# A nanobody against a helical face of a Flavobacterium DUF4890 protein

The surface covered by the nanobody lay across several helices, where alanines, tyrosines and other hydrophobic residues sat among lysines and acidic side chains. It belonged to a DUF4890 domain-containing protein from Flavobacterium sp. All the structures and binding effects described here were computed, and none was measured.

Target sequence: MKNSTLFIMVFLATVSTGFAQKATSDQQALALTEKMQTQIKFNDDTKAKVYAINLDFIVKTQQLRDSDAGKAQKFKSLKSYDDKRATELKKVLTPSEYKLFETFREENREEMKQRYKDRKNE

Starting nanobody: QVQLVESGGGLVQAGGSLRLSCTASGYTSSILSLAWYRQAPGKERELVAAIFIKGVTFYADSVKGRFTISRDNTKNTVSLQMDSLKPEDTAVYYCNAFVSGGGGGSISDFWGQGTQVTVSS

A model of the two together, with the target as the first chain:
Amino acid sequence: MKNSTLFIMVFLATVSTGFAQKATSDQQALALTEKMQTQIKFNDDTKAKVYAINLDFIVKTQQLRDSDAGKAQKFKSLKSYDDKRATELKKVLTPSEYKLFETFREENREEMKQRYKDRKNE
Amino acid sequence: QVQLVESGGGLVQAGGSLRLSCTASGYTSSILSLAWYRQAPGKERELVAAIFIKGVTFYADSVKGRFTISRDNTKNTVSLQMDSLKPEDTAVYYCNAFVSGGGGGSISDFWGQGTQVTVSS
Repeated sequence: MKNSTLFIMVFLATVSTGFAQKATSDQQALALTEKMQTQIKFNDDTKAKVYAINLDFIVKTQQLRDSDAGKAQKFKSLKSYDDKRATELKKVLTPSEYKLFETFREENREEMKQRYKDRKNE
Repeated sequence: QVQLVESGGGLVQAGGSLRLSCTASGYTSSILSLAWYRQAPGKERELVAAIFIKGVTFYADSVKGRFTISRDNTKNTVSLQMDSLKPEDTAVYYCNAFVSGGGGGSISDFWGQGTQVTVSS
């Protein structure tokens, strides 16, 4: 498994709780949204919409993780959900905010990929 | 496919209170959040308060400590208690629902028709 999309989602859960079990979907969405607000500096009106988009994404990825779908299908679906999240964010962020999001999106992917590898003991 | 009906607007003196109510009907199981927005003449529509299905709330800085959003789990109703009202709170208040599409689909907004709040000095 070499795809970074799944790893991005796991990173945010682990950042929120450290040693604990996965945070609830709302806790994960809030942590992600606050990190994004620190990185991108969008206002509080935008924060509410970004939170809604992140919550929807996280709930759907958790449902996919718990499903009986095969690993290849889970990976394809996660990429699709991540792409749709970016599309929704483009509608609520200004062009400059969206450019910052894309910059941090790549950084977040690489960080999550490394954390996932570390947790798998590989 | 969500219908929103607002009520509770009106005329009130500064320092007074109003309670807005919004009832959601239709396909409500995919609602992520219910919110109140307002638009004063000549201004952009702005978020006032939002409440999400798990109870996380967001407030505009201008209303923190004065307004309280709450949800009635049994009636699909969101309410905005507005205390210590100021003339600057005069606006049309709109109920909003933020609704998830199935299968990783798009998020959609639904809006009520609005209710006027007027705060006299």

Residues were numbered sequentially along each chain, without an antibody numbering scheme. Each mutant was made from the working design, the best one so far and initially the starting nanobody, and was compared with it.

## 1. p.Ser106Lys

In the nanobody's CDR3, Ser106 formed a hydrogen bond with target Glu88. Lysine here was predicted to destabilize the complex severely, and the mutant could not be placed reliably on the target. A lysine might have paired with the glutamate, but perhaps it was too long or met repulsion from neighbouring target lysines.

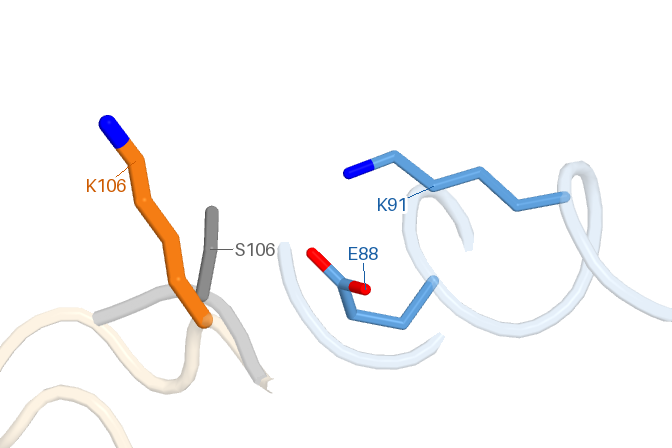
The p.Ser106Lys site beside Glu88 and Lys91, with the old side chain in gray, the new one in orange and target residues in blue. Only one of the repeated predictions is pictured each time, with dashes for its possible hydrogen bonds; the text counts only contacts that most of the models share.

## 2. p.Phe58Lys

Phe58, in CDR2, rested against target Leu30, Lys47, Ala48 and Tyr51. The lysine mutant was predicted to bind far more weakly, and no dependable binding arrangement emerged. A charged tip probably suited this largely nonpolar patch poorly, especially beside the target's Lys47.

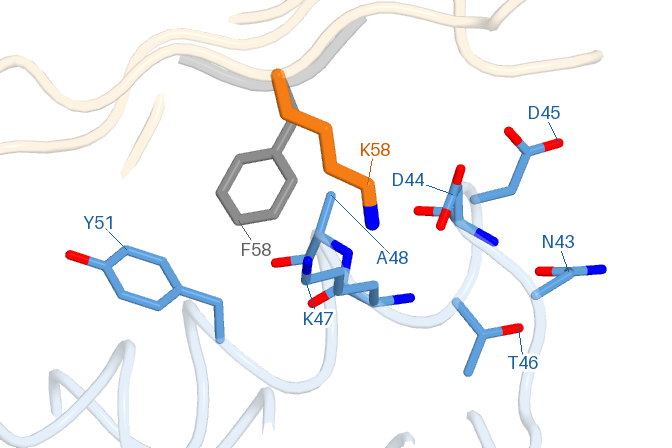
The p.Phe58Lys mutant laid onto the earlier pose, with target residues including Lys47, Ala48 and Tyr51.

## 3. p.Gly104Leu

Gly104, in CDR3, only grazed target Lys60, Tyr81 and Lys84. Adding a leucine side chain was predicted to stabilize the complex greatly, and this mutant became the working design.

Leu104 settled against target Ser80 and Tyr81. Nearby, the binder's Gly103 gained a backbone hydrogen bond to target Lys60, and its Ser106 bonded to target Lys84. Leucine plausibly covered surface that glycine had left bare while steadying a flexible, glycine-rich loop.

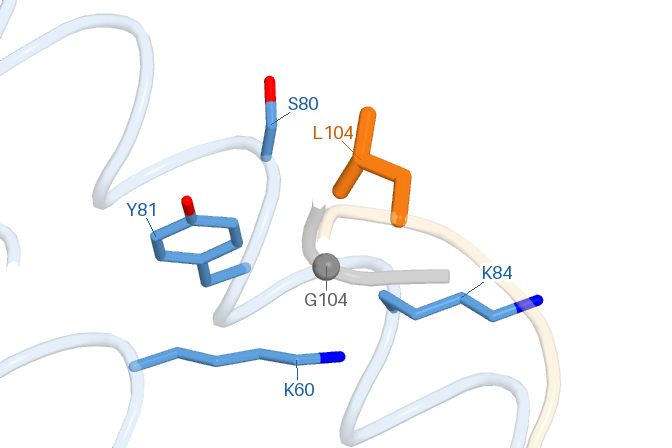
The p.Gly104Leu site with target Lys60, Ser80, Tyr81 and Lys84.

## 4. p.Ser100Thr

Ser100, also in CDR3, was hydrogen-bonded to target Asp56. Threonine was predicted to be highly damaging.

It made only glancing contact with target Asp56, Lys60 and Lys84. Binder Ser106 also lost its bond to Lys84, although Leu32, Tyr37 and Phe52 picked up contacts elsewhere. Threonine kept a hydroxyl, but its extra methyl may have turned that group away from the aspartate.

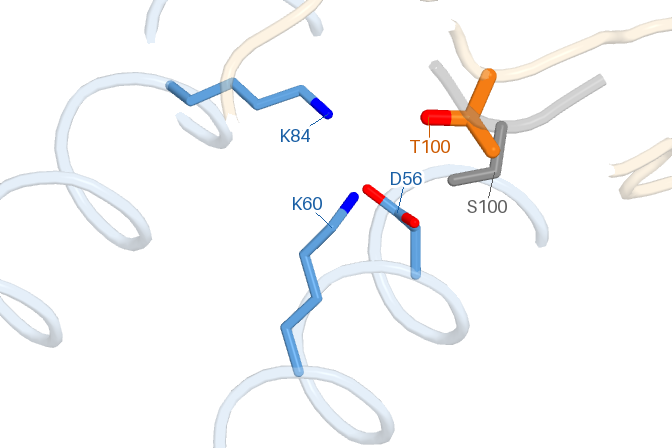
The p.Ser100Thr site with target Asp56, Lys60 and Lys84.

## 5. p.Phe58Glu

In the working design, Phe58 lay against target Lys47, Ala48 and Tyr51. With glutamate in its place, the nanobody was predicted to bind much more weakly.

It adopted a different pose, with Glu58 against target Gln27. Since both charges had now fared badly, the original patch seemed to need nonpolar contact more than a partner for its lysine.

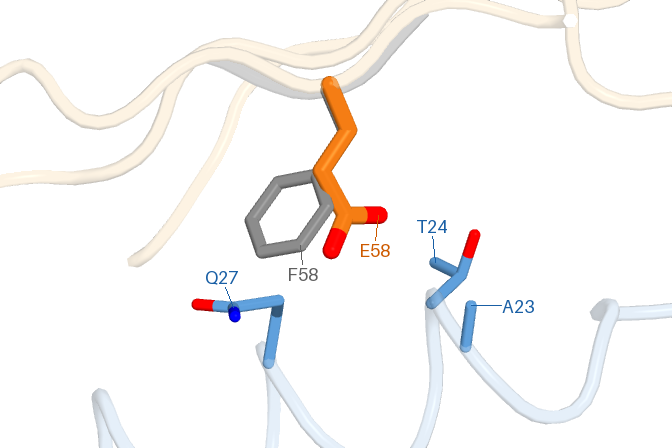
The p.Phe58Glu site, with the old binder laid onto the new pose, near target Ala23, Thr24 and Gln27.

## 6. p.Ser100Leu

This mutation replaced the serine that bonded to target Asp56 with leucine. It was predicted to destabilize the complex heavily, and the binder's placement became uncertain. Leucine could offer no side-chain hydrogen bond, and its hydrophobic bulk was probably unwelcome between target Asp56 and Lys60.

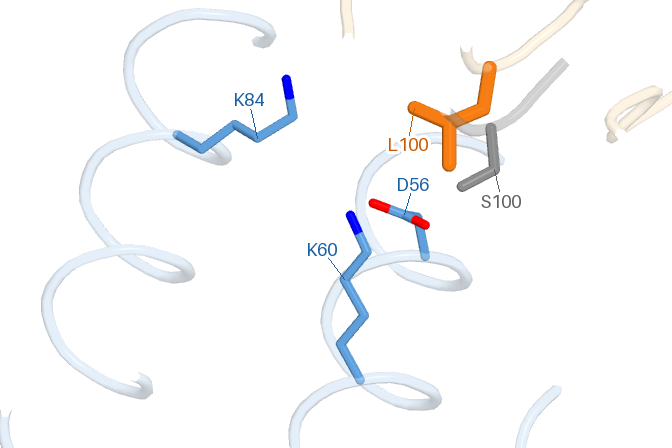
The p.Ser100Leu site with target Asp56, Lys60 and Lys84.

## 7. p.Val56Leu

The binder's Val56, in CDR2, contacted target Asp26 and Tyr51. Lengthening it to leucine was predicted to be advantageous, and the mutation joined Leu104 in the working design.

Leu56 kept Tyr51 and exchanged Asp26 for target Leu30, likely a better partner for a hydrocarbon side chain. Binder Leu32, Phe52 and Lys54 gained contacts with target Ala52, Ala48 and Leu55, respectively, while binder Ser106 lost its bond to Lys84.

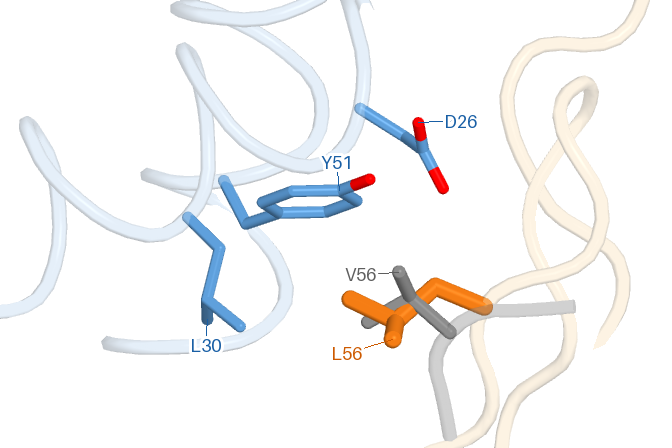
The p.Val56Leu site with target Asp26, Leu30 and Tyr51.

## 8. p.Phe98Trp

Phe98, in CDR3, covered target Lys49, Ala52 and Ile53. The tryptophan mutant was predicted to bind more weakly.

Trp98 retained Lys49 and Ala52 but lost Ile53. Binder Ser106 gained a hydrogen bond to Glu88, yet Leu32, Lys54 and Phe58 slipped off target Ala52, Leu55 and Leu30, respectively. The larger ring may have pushed neighbouring loops out of their snug fit.

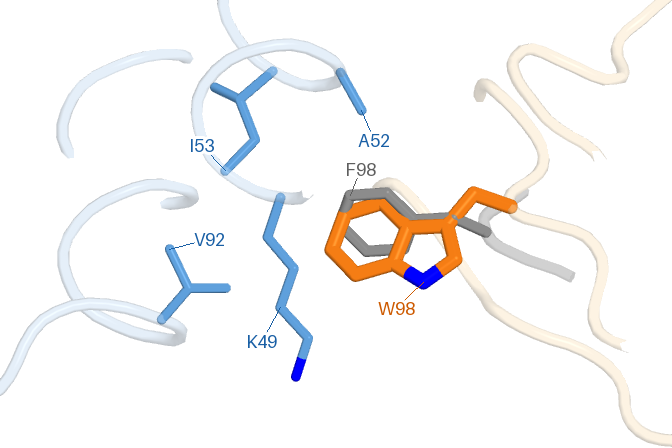
The p.Phe98Trp site with target Lys49, Ala52, Ile53 and Val92.

## 9. p.Leu32Lys

From CDR1, Leu32 reached target Ala52 and Asp56. A large loss of complex stability was predicted for lysine, and no trustworthy pose was found. The aspartate offered an opposite charge, but burying an ammonium group against Ala52 probably cost more than any pairing could return.

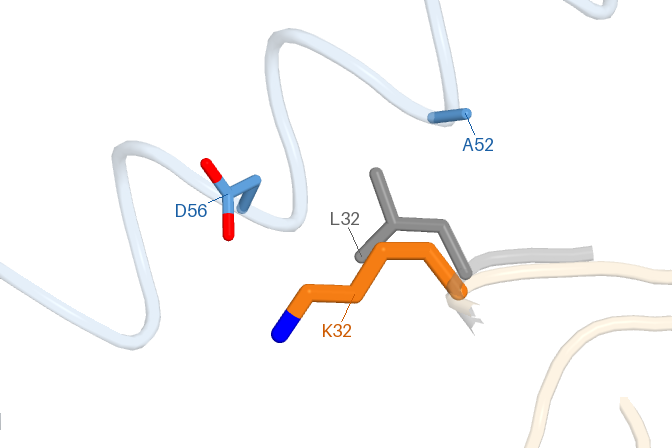
The p.Leu32Lys mutant laid onto the earlier pose, with target Ala52 and Asp56.

## 10. p.Ser100Lys

Ser100 now formed hydrogen bonds with both Asp56 and Lys60 of the target. Lysine was predicted to be damaging, though less so than threonine or leucine had been.

Lys100 lay along Asp56 and formed a salt bridge with it, but also approached the like charge of Lys60. The binder lost contacts from Gly103 to Lys60, Leu104 to Ser80 and Leu32 to Ala52. The salt bridge may have partly compensated for disturbing a site better suited to little serine.

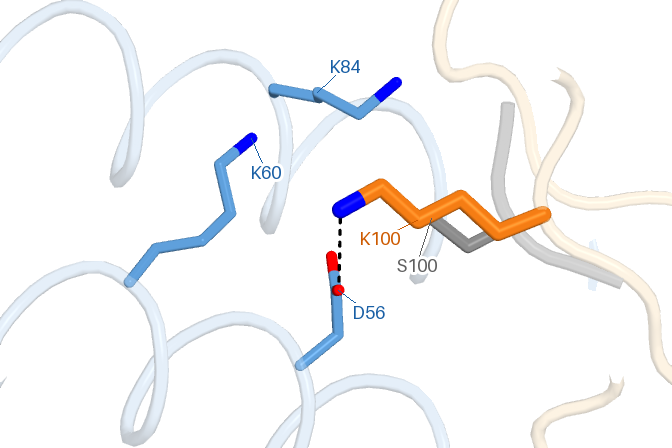
The p.Ser100Lys site with target Asp56, Lys60 and Lys84.

## 11. p.Phe52Ile

The CDR2 residue Phe52 spanned target Ala48, Tyr51 and Ala52. Isoleucine was predicted to destabilize the complex sharply.

Ile52 held only Tyr51, while binder Phe58 lost Leu30 and binder Ser106 lost a hydrogen bond to Lys91. Alanines leave shallow spaces on a helix, and a broad, flat ring presumably covered them better than a compact, branched side chain could.

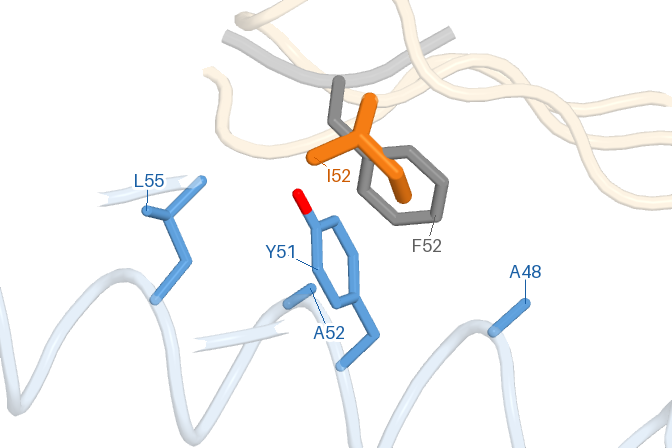
The p.Phe52Ile site with target Ala48, Tyr51, Ala52 and Leu55.

## 12. p.Leu56Asp

The binder's Leu56 nestled against target Leu30 and Tyr51. The aspartate mutant was predicted to bind far more weakly and had no convincing pose. A short carboxylate likely forfeited the hydrophobic contact that valine and leucine had supplied, and target Asp26 may also have repelled it.

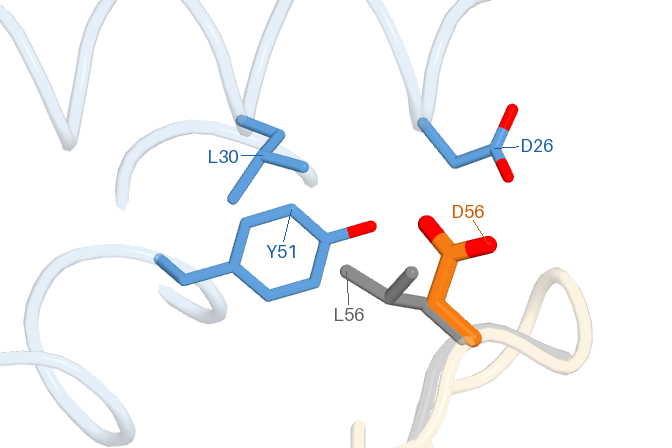
The p.Leu56Asp mutant laid onto the earlier pose, with target Asp26, Leu30 and Tyr51.

## 13. p.Phe58Ile

Here isoleucine replaced the ring that touched target Leu30, Lys47, Ala48 and Tyr51. The mutation was predicted to destabilize the complex.

Ile58 merely brushed Ala48. Binder Tyr37 and Lys54 gained hydrogen bonds to target Asp45 and Asp26, but Leu32, Lys54 and Phe98 lost their contacts with Ala52, Leu55 and Ile53. Being nonpolar was apparently insufficient, perhaps because isoleucine branches early and has little reach.

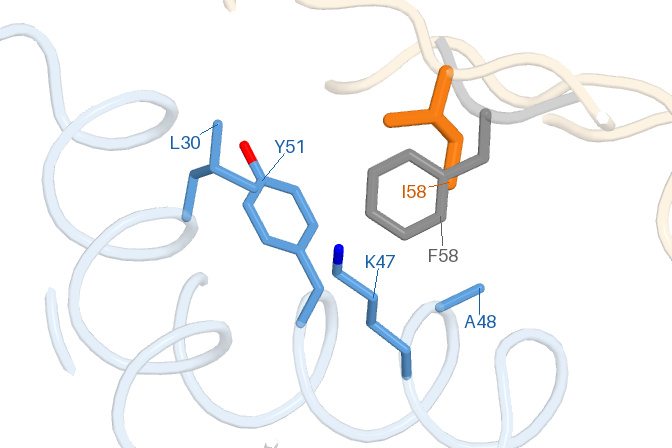
The p.Phe58Ile site with target Leu30, Lys47, Ala48 and Tyr51.

## 14. p.Phe58Met

Methionine next replaced that same ring, with its contacts to target Leu30, Lys47, Ala48 and Tyr51. This mutant was predicted to bind more tightly and became the working design.

Met58 kept Lys47, Ala48 and Tyr51 but gave up Leu30. Long, uncharged and flexible, it plausibly supplied the reach that isoleucine lacked without the charge of lysine or glutamate. The contacts alone did not explain its advantage over phenylalanine.

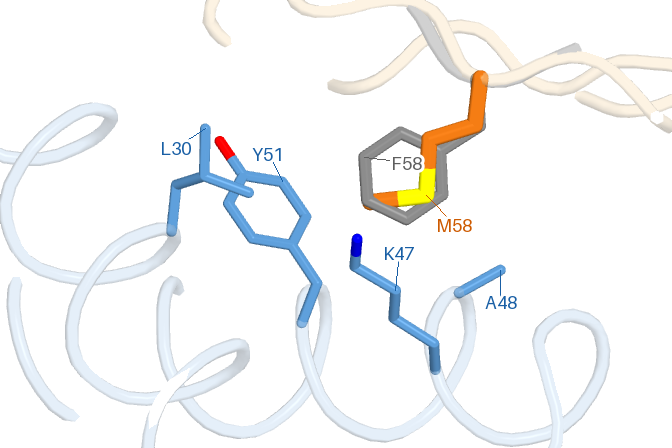
The p.Phe58Met site with target Leu30, Lys47, Ala48 and Tyr51.

## 15. p.Leu104Val

Leu104 sat against target Ser80, Tyr81 and Lys84. For the shorter valine, weaker binding was predicted.

Val104 kept Tyr81 and Lys84 but touched target Lys60 instead of Ser80. Backbone hydrogen bonds from binder Gly105 to Lys84 and from Ile107 to Glu88 disappeared. Leucine's length may therefore have helped position the whole loop along the helix.

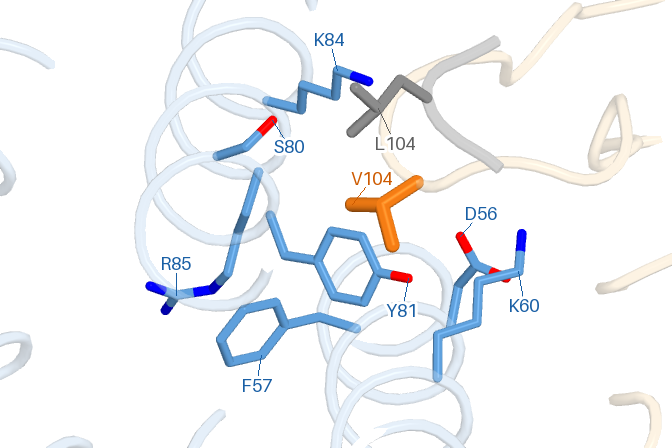
The p.Leu104Val site with target residues including Lys60, Ser80, Tyr81 and Lys84.

## 16. p.Asp109Phe

Asp109, near the end of CDR3, formed a salt bridge with target Lys49. Phenylalanine was predicted to be very damaging.

The ring still touched Lys49 but could not pair with its charge, which probably explained much of the loss. In the binder's framework, Tyr37 gained a hydrogen bond to target Asp45, while Leu47 lost its backbone bond to that residue.

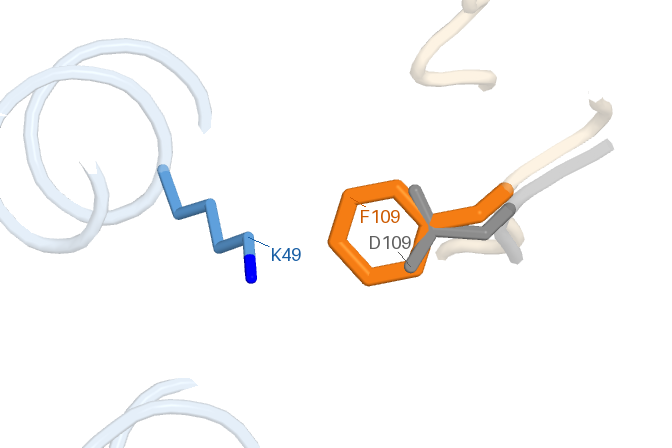
The p.Asp109Phe site with target Lys49.

## The resulting design and the target's preferences

The best design carried p.Val56Leu/p.Phe58Met/p.Gly104Leu. It was predicted to bind far more tightly than the starting nanobody, and its interface was modelled with confidence.

Final sequence: QVQLVESGGGLVQAGGSLRLSCTASGYTSSILSLAWYRQAPGKERELVAAIFIKGLTMYADSVKGRFTISRDNTKNTVSLQMDSLKPEDTAVYYCNAFVSGGGLGSISDFWGQGTQVTVSS

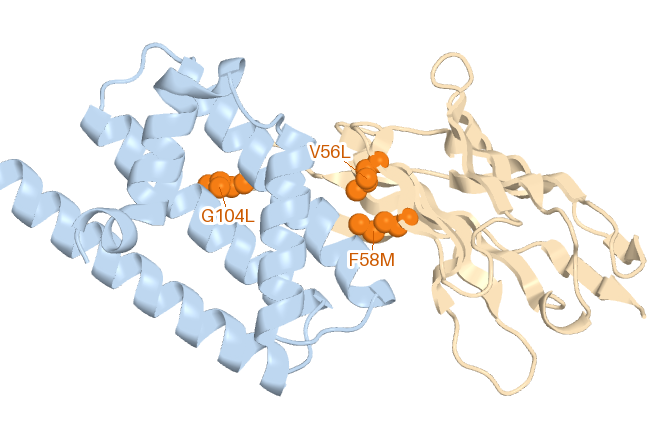
The whole final complex, with the target in pale blue, the binder in pale orange and the side chains that differ from the start as orange spheres.

The predictions favored nonpolar side chains of particular shapes over target Leu30, Ala48, Tyr51, Ala52 and Ile53. On the binder, that meant phenylalanine at 52 and 98, leucine at 32 and 56, and flexible methionine at 58. Another leucine, at 104, suited target Ser80, Tyr81 and Lys84, with the surrounding CDR3 backbone bonding to Lys60, Lys84 and Glu88.

At the polar sites, the predictions favored a small serine at binder position 100, beside target Asp56 and Lys60, serine over lysine at 106, and aspartate at 109 to pair with target Lys49.

They argued against charges at binder positions 32, 56 and 58, even when an opposite charge lay nearby. They also disfavored shorter, branched replacements at 52, 58 and 104, extra bulk at 98 and 100, and trading the salt bridge at 109 for a hydrophobic contact.